# Side-chain replacements in a nanobody directed at a Spiroplasma Impact protein

The target is an Impact N-terminal domain-containing protein from Spiroplasma, and the sequence used here may represent a single domain of it.

Target sequence: MIFLKILTDNKVFKEELTIKKSKFITYIAKIKCKSELEEFIKISTDKNATHNCYAFRYGDEKLTYGYNNDGEPNGTAGEPLLKLIEINELTNIIIFVKRYYGGIKLGTGGLQKAYSSVAIDLLKEVNLKKLEFLNLIEIEFKISDVKSIGLFLKNISKEIKYNYVDDKVFAKFKVDNIEKLEPIKNKINIIKKEQGYY

The site comprises one face of a helix, the neighbouring strands and adjoining loops. The binder is a nanobody (VHH) that meets this surface with its three complementarity-determining loops, CDR1, CDR2 and CDR3.

Starting nanobody sequence: QVQLQESGGGLVQAGGSLRLSCAASGFTLSHYFTGWYRQAPGKEREFVAAILDETMINYADSVKGRFTISRDNAKNTVYLQMNSLKPEDTAVYYCAALGATPSGEPLYWGQGTQVTVSS

The predicted pose of the binder on its target:
Amino acid sequence: MIFLKILTDNKVFKEELTIKKSKFITYIAKIKCKSELEEFIKISTDKNATHNCYAFRYGDEKLTYGYNNDGEPNGTAGEPLLKLIEINELTNIIIFVKRYYGGIKLGTGGLQKAYSSVAIDLLKEVNLKKLEFLNLIEIEFKISDVKSIGLFLKNISKEIKYNYVDDKVFAKFKVDNIEKLEPIKNKINIIKKEQGYY
Amino acid sequence: QVQLQESGGGLVQAGGSLRLSCAASGFTLSHYFTGWYRQAPGKEREFVAAILDETMINYADSVKGRFTISRDNAKNTVYLQMNSLKPEDTAVYYCAALGATPSGEPLYWGQGTQVTVSS
Repeated sequence: MIFLKILTDNKVFKEELTIKKSKFITYIAKIKCKSELEEFIKISTDKNATHNCYAFRYGDEKLTYGYNNDGEPNGTAGEPLLKLIEINELTNIIIFVKRYYGGIKLGTGGLQKAYSSVAIDLLKEVNLKKLEFLNLIEIEFKISDVKSIGLFLKNISKEIKYNYVDDKVFAKFKVDNIEKLEPIKNKINIIKKEQGYY
Repeated sequence: QVQLQESGGGLVQAGGSLRLSCAASGFTLSHYFTGWYRQAPGKEREFVAAILDETMINYADSVKGRFTISRDNAKNTVYLQMNSLKPEDTAVYYCAALGATPSGEPLYWGQGTQVTVSS
């Protein structure tokens, strides 16, 4: 049984902090796999920044995680950020911090606080949901039934995507238990079913 | 409803310039990567440029140094300044609102604007 939380929004959360003339820009974003992680790091890395630091974690039953200090002292940049991800029970997330050095050293304690403090505040602003083991379902039904089936689906799923083709309606949604479809089973065809964490 | 409306396409001679605009309604651009893709006849749609803020900009290698992406938050509009245009830049240019990365499925697409570069 896993207990993890994910961001509900594809929004990139951003804030900056200036301490002793160094500017720290912090980004928090949803990433779900290796390719998304690599692309976010590539886009976010600024060659003009003194350090491009980050921590990430993605997956569900098997977690992939890591951090990068990008030349900052051990324990002062990426590691505190990964700790935040762990303490908040988060997955499918990256915290990325760019530092533009201002000429005044902060010391290890000051540096650790600078890298983590904005991320702490940003994490209070994010919208989270529990990662759930669900069935991703796609069904097909007649357009004449769209009103009754639509009302029914609203009671069993939070988000339903519809696609209309000729006299057919396709609905894609998530449910915790396929048995919840029993009341409408004679009006629908299940065309796709996948289980996973969502 | 979310809508992306491109404008500024047209016919231009090689070496010339064009400025594309993408006006967004129904959401705030500054919270999402927003950018441009293009599709030439017979080719797959390819990434051109994306912006989140002044320090979060990416360009395809083929356009670096010639194209500049920018954004006006007050107008909720993203721009693509295209300089030193080449015939190979001929394509339909699409504005896209992206998730956290360009490799993810774009959340929204515009209808596209044609750019034609003659030799």

Residues are numbered sequentially along each chain, without an antibody numbering scheme. All structures and binding outcomes described here come from prediction, and none is measured. Each mutant is built on, and compared with, the best design so far, termed the incumbent.

## CDR1 and CDR3 beside the target helix

The first mutant carries Phe33Leu in CDR1, where the original phenylalanine rests against Ile43 of the target helix. Predicted affinity for the target worsens, and the starting design remains the incumbent.

Leucine contacts target Phe40 as well as Ile43, but the nanobody shifts. Its framework residues Tyr37 and Phe47 now reach target Glu39 and Lys42, respectively. Meanwhile, binder Asp53 loses its hydrogen bond to target Tyr27, binder Thr55 loses its bond to target Lys98, and binder Met56 leaves target Phe40. The aromatic ring may therefore help set an orientation that keeps CDR2 seated.

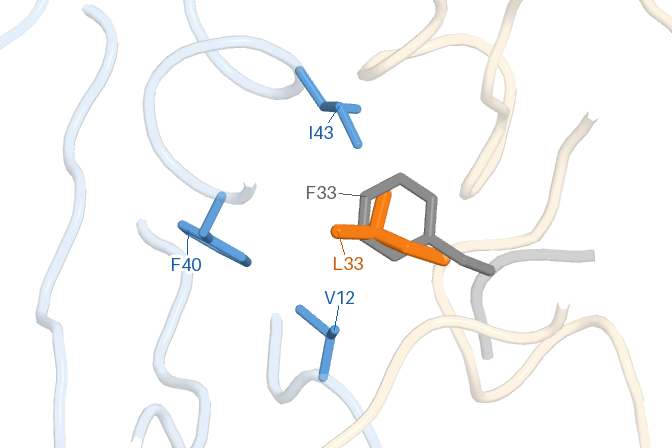
Phe33Leu is shown with the old side chain in gray, the new one in orange, and target Val12, Phe40 and Ile43 in blue. The close-ups each come from a single predicted structure, whose polar contacts are dashed; the text follows the consensus of the predictions, so the two can differ.

Ala100Met lengthens a CDR3 side chain that only grazes target Asn10, Val12, Ala29, Lys30 and Phe40. The predicted affinity conferred by Ala100Met roughly equals that of the incumbent, and alanine is kept. Methionine lies against target Asn10, Lys30 and Lys32. These neighbours are polar and flexible, so the added contact perhaps does little more than repay the cost of ordering a long side chain.

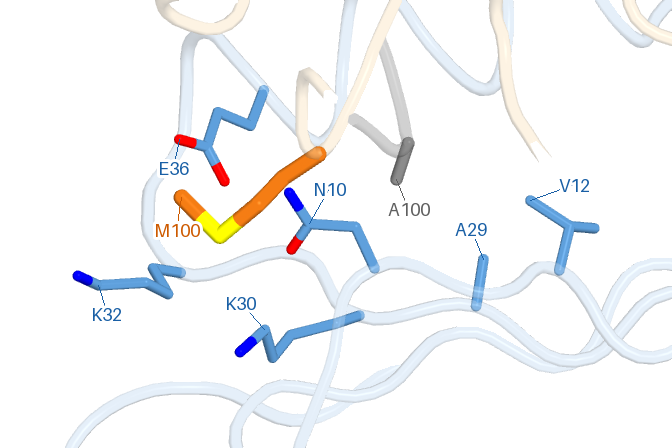
Ala100Met is shown among target Asn10, Val12, Ala29, Lys30, Lys32 and Glu36.

## Polar contacts of CDR2 and CDR3

Asp53Gln replaces a CDR2 aspartate that forms a salt bridge with target Lys14 and a hydrogen bond with target Tyr27, both on strands. Computed affinity is greatly diminished versus the incumbent, and the replacement is dropped. The mutant cannot be placed reliably on the target, so its contacts are unknown. Glutamine can still form hydrogen bonds but is longer and neutral, which suggests that the charge or short reach of aspartate matters here.

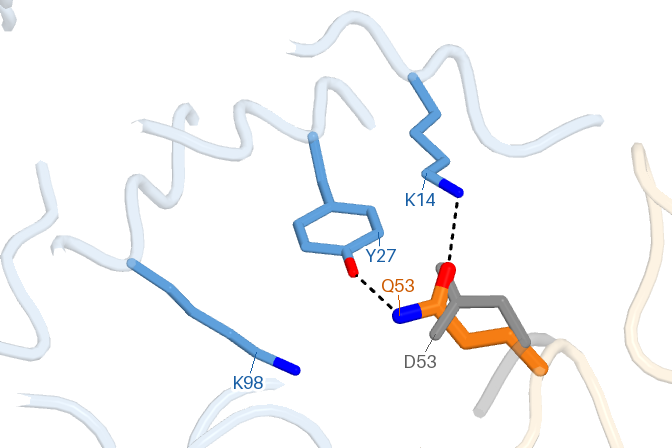
Asp53Gln is shown beside target Lys14, Tyr27 and Lys98.

Ser103His alters a CDR3 residue that hydrogen-bonds to target Glu39 through both backbone and side chain. With Ser103His, the nanobody is predicted to rank alongside the incumbent as a binder, and serine stays. Histidine preserves both kinds of bond and also leans against the glutamate. The position appears to accept a small or a larger hydrogen-bond donor, with no evident return on the extra surface.

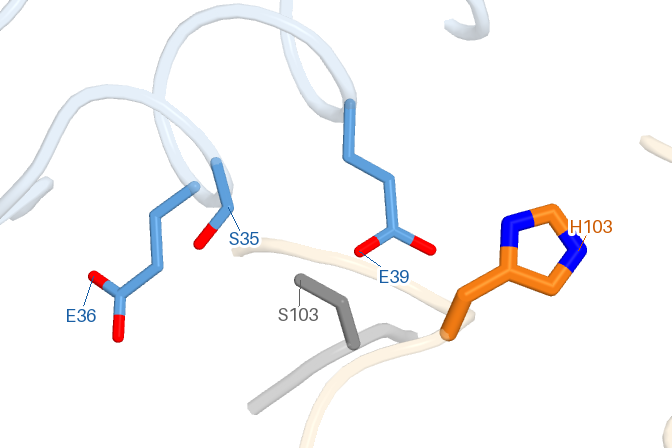
Ser103His is shown near target Ser35, Glu36 and Glu39.

The next mutant combines Thr55Ile in CDR2 with Gly104Ala in CDR3. The threonine hydrogen-bonds to target Tyr27 and Lys98, whereas the glycine has no persistent contact with the target. For this mutant, predicted affinity relative to the incumbent falls, and neither replacement is retained.

No dependable bound arrangement emerges. Isoleucine lacks the hydroxyl that suits the target's phenol and amine groups, while alanine could restrict the CDR3 backbone. Either change, or both, may be responsible.

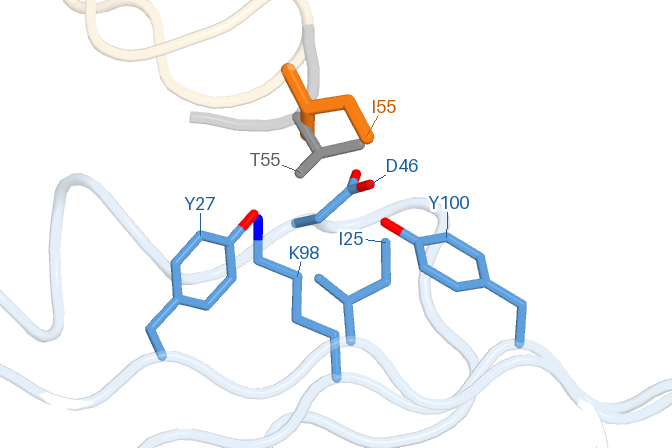
Thr55Ile is shown with target Ile25, Tyr27, Asp46, Lys98 and Tyr100.

## CDR2 around target Tyr27

Asp53Tyr puts an aromatic ring in place of the binder carboxylate that pairs with target Lys14 and bonds to target Tyr27. Modelled affinity for the target worsens, so aspartate is kept. The complex is again too uncertain for contacts to be assigned. Tyrosine costs less than glutamine does, for reasons that are unclear, but both losses are consistent with a need for negative charge opposite the lysine.

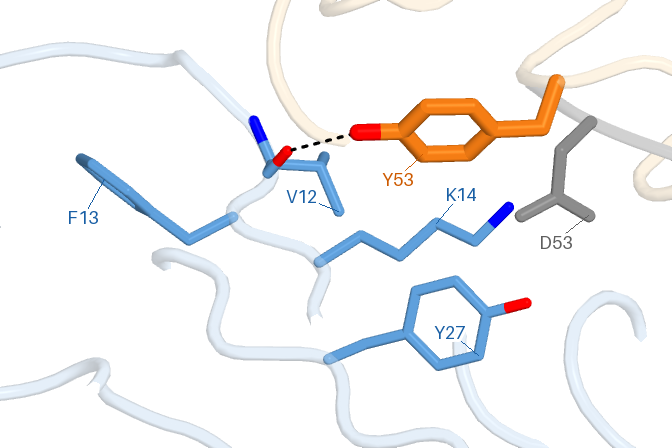
Asp53Tyr is shown beside target Val12, Phe13, Lys14 and Tyr27.

Met56Gln changes a CDR2 methionine that spans strand and helix, touching target Tyr27, Phe40 and Ser44. The predicted affinity conferred by Met56Gln trails that of the incumbent by a wide margin, and methionine stays. The mutant has no well-defined position on the target. Because the two side chains are similar in length, the likely difficulty is polarity: an amide is costly to strip of water between aromatic rings, where a thioether sits comfortably.

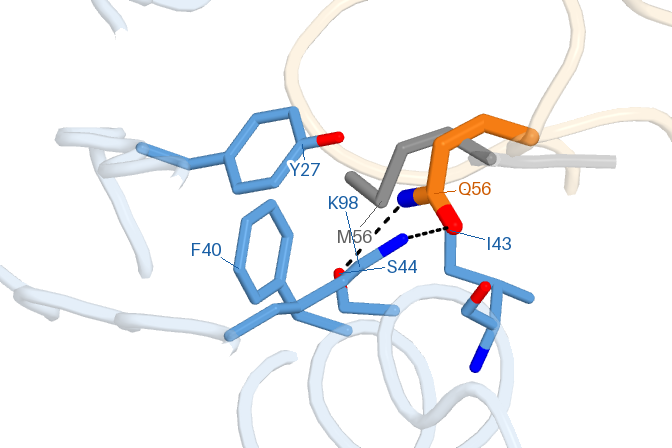
Met56Gln is shown among target Tyr27, Phe40, Ile43, Ser44 and Lys98.

## The target's N-terminal loop and its surroundings

His31Trp and Tyr32Ile are introduced together in CDR1. The histidine lies against target Lys11 and shares a main-chain hydrogen bond with target Val12. The tyrosine hydrogen-bonds to target Asp9 and contacts target Asn10 and Lys11. Predicted affinity is improved over the incumbent, and this double mutant takes its place.

Tryptophan keeps the contacts that histidine made, while isoleucine retains only the one with target Lys11. Elsewhere, binder Ala100 settles against target Asn10, and binder Thr101 draws away from target Glu39 and Phe40. A broad indole could cover the aliphatic part of the lysine more fully, but this mutant does not separate the effects of the two replacements.

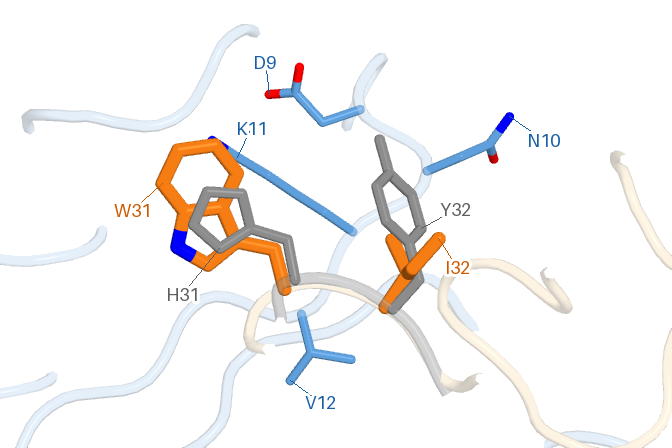
His31Trp and Tyr32Ile are shown against target Asp9, Asn10, Lys11 and Val12.

Thr101Tyr enlarges a CDR3 residue that, in the new incumbent, merely brushes target Lys30, Ile31 and Glu36. With Thr101Tyr, the nanobody is expected to bind about as well as the incumbent, and the replacement is not carried forward. Tyrosine rests on target Glu36, and binder Ala100 gains a backbone hydrogen bond to target Asn10, but binder Met56 loses contact with target Ile43. These gains and losses may simply cancel.

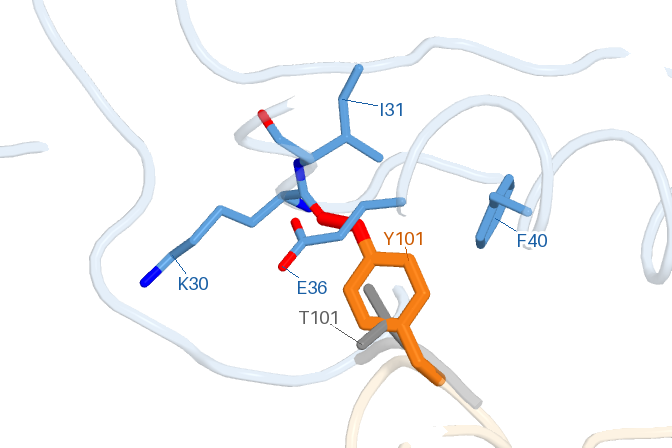
Thr101Tyr is shown near target Lys30, Ile31, Glu36 and Phe40.

Leu52Asn replaces a CDR2 leucine nestled against target Val12 and Tyr27. For the Leu52Asn mutant, computed affinity relative to the incumbent falls sharply, and leucine is retained. No trustworthy geometry is available for the new complex. Asparagine resembles leucine in its branching but is polar, so the result points to a need for hydrophobic cover over the valine and the aromatic ring.

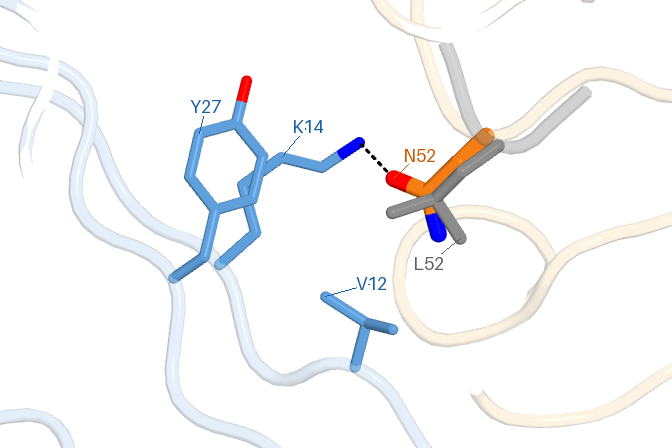
Leu52Asn is shown with target Val12, Lys14 and Tyr27.

Gly99Ala adds a methyl group to a CDR3 residue that makes only glancing contact with target Asn10. Predicted affinity for the target worsens greatly, and glycine stays.

Alanine itself touches Asn10 just as lightly, but binder Ile32 separates from target Lys11 and binder Ala100 no longer rests on target Asn10. The effect thus seems indirect. Glycine may permit a backbone conformation, or a close approach between CDR3 and CDR1, that even a methyl group disturbs.

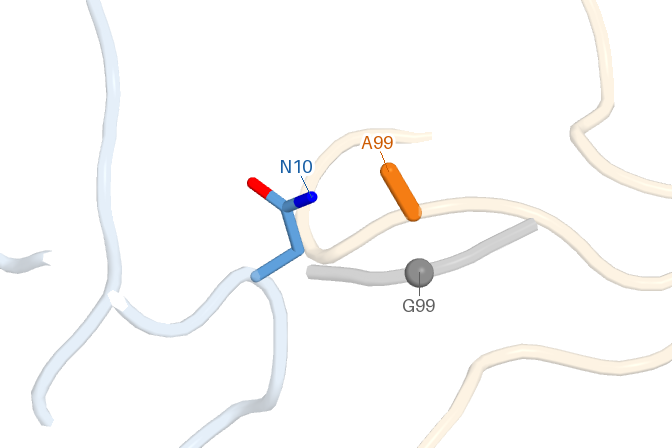
Gly99Ala is shown next to target Asn10.

## The helix face and the opposite edge of the site

Asn58Thr changes a CDR2 residue that abuts Ile43 on the target helix. The predicted affinity conferred by Asn58Thr exceeds that of the incumbent, and the replacement is carried forward along with Trp31 and Ile32. Threonine touches the same target isoleucine, so the contacts alone do not explain the gain. Its compact, methyl-bearing side chain plausibly suits that nonpolar neighbour better than an amide does.

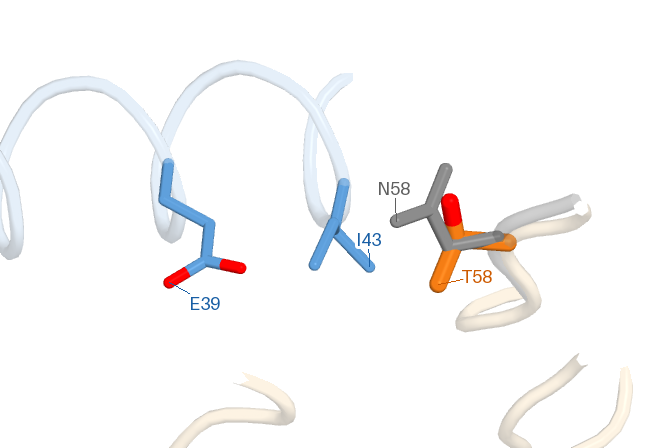
Asn58Thr is shown beside target Glu39 and Ile43.

Ile32Tyr restores the starting residue at a CDR1 position where the incumbent's isoleucine now makes no lasting contact with the target. Modelled affinity is improved over the incumbent, and this mutant succeeds it.

Tyrosine again hydrogen-bonds to target Asp9 and lies along target Asn10 and Lys11. Its longer reach and terminal hydroxyl probably suit this polar loop. The result also suggests that the earlier CDR1 pair advanced in spite of Tyr32Ile, although His31Trp is never examined alone.

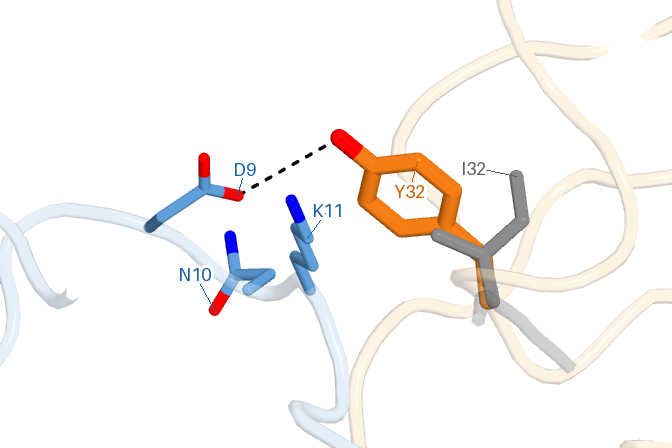
Ile32Tyr is shown against target Asp9, Asn10 and Lys11.

Met56Asn in CDR2 is paired with Gly99Ile in CDR3. In the incumbent, the methionine contacts target Tyr27, Phe40, Ile43 and Ser44, and the glycine skims target Asn10 and Val12. With both replacements, the nanobody is predicted to rank far below the incumbent as a binder, and neither is kept.

Asparagine still touches target Tyr27 and Ser44 and adds a hydrogen bond to target Lys98, but it gives up target Phe40 and Ile43. The new isoleucine presses against target Asn10. Lost hydrophobic contact and crowding of CDR3 would each agree with the earlier mutants at these positions, and their shares cannot be separated.

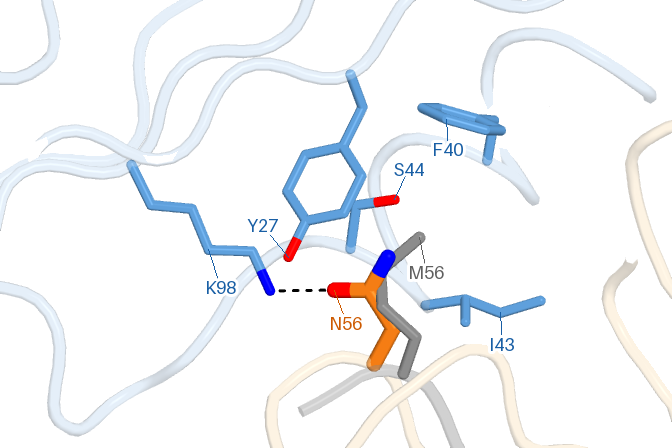
Met56Asn is shown among target Tyr27, Phe40, Ile43, Ser44 and Lys98.

Thr58Trp places an indole where the binder's threonine meets target Ile43. For the Thr58Trp mutant, predicted affinity relative to the incumbent falls steeply, and threonine is retained. Tryptophan still contacts Ile43, and binder Thr101 even gains a hydrogen bond to target Glu39, so the contacts offer no clear cause. Taken with the preference for threonine over asparagine, the result may reflect a position suited to a compact, partly nonpolar group.

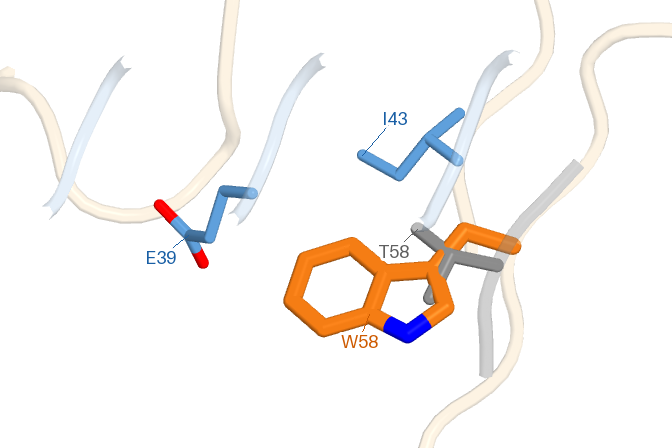
Thr58Trp is shown beside target Glu39 and Ile43.

## The interface as a whole

The best design of the series carries His31Trp and Asn58Thr, with position 32 returned to tyrosine. Its predicted binding is far better than that of the starting design, and its interface is modelled with confidence.

Final nanobody sequence: QVQLQESGGGLVQAGGSLRLSCAASGFTLSWYFTGWYRQAPGKEREFVAAILDETMITYADSVKGRFTISRDNAKNTVYLQMNSLKPEDTAVYYCAALGATPSGEPLYWGQGTQVTVSS

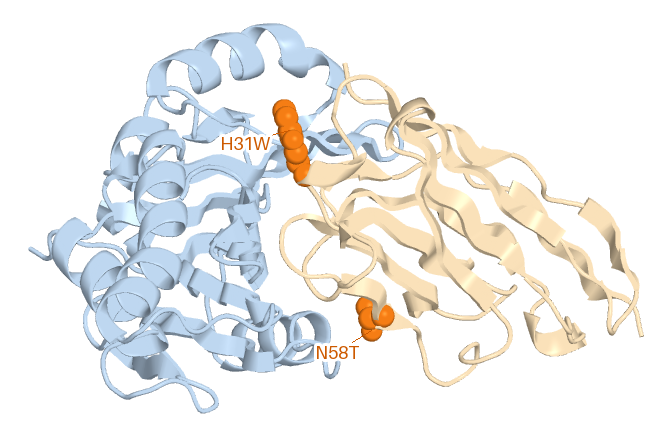
The final complex is shown with the target in pale blue, the binder in pale orange, and side chains that differ from the start as orange spheres.

The predictions favor a binder with a hydrophobic centre. Binder Leu52 covers target Val12 and Tyr27, and binder Met56 reaches from Tyr27 to the target helix. Target Ile43 is best met by an aromatic Phe33 and a compact Thr58. Beside this centre, the predictions favor an acidic Asp53 opposite target Lys14. Binder Thr55 supplies a hydroxyl to target Tyr27 and Lys98, although its importance rests on a double mutant.

Along the target's N-terminal loop, the favored CDR1 has aromatic residues at positions 31 and 32, with Tyr32 bonding to target Asp9. In CDR3, glycine is preferred at position 99 despite its minimal contact. Binder positions 100, 101 and 103 accept the larger residues examined without predicted benefit, and both residues at 103 keep their hydrogen bonds to target Glu39.

The predictions disfavor polar amides at binder positions 52 and 56, loss of the charge at 53, leucine at 33, a bulky ring at 58 and an added side chain at 99. Against this target, new contacts alone are a poor guide to predicted affinity, because several mutants gain them and rank no higher.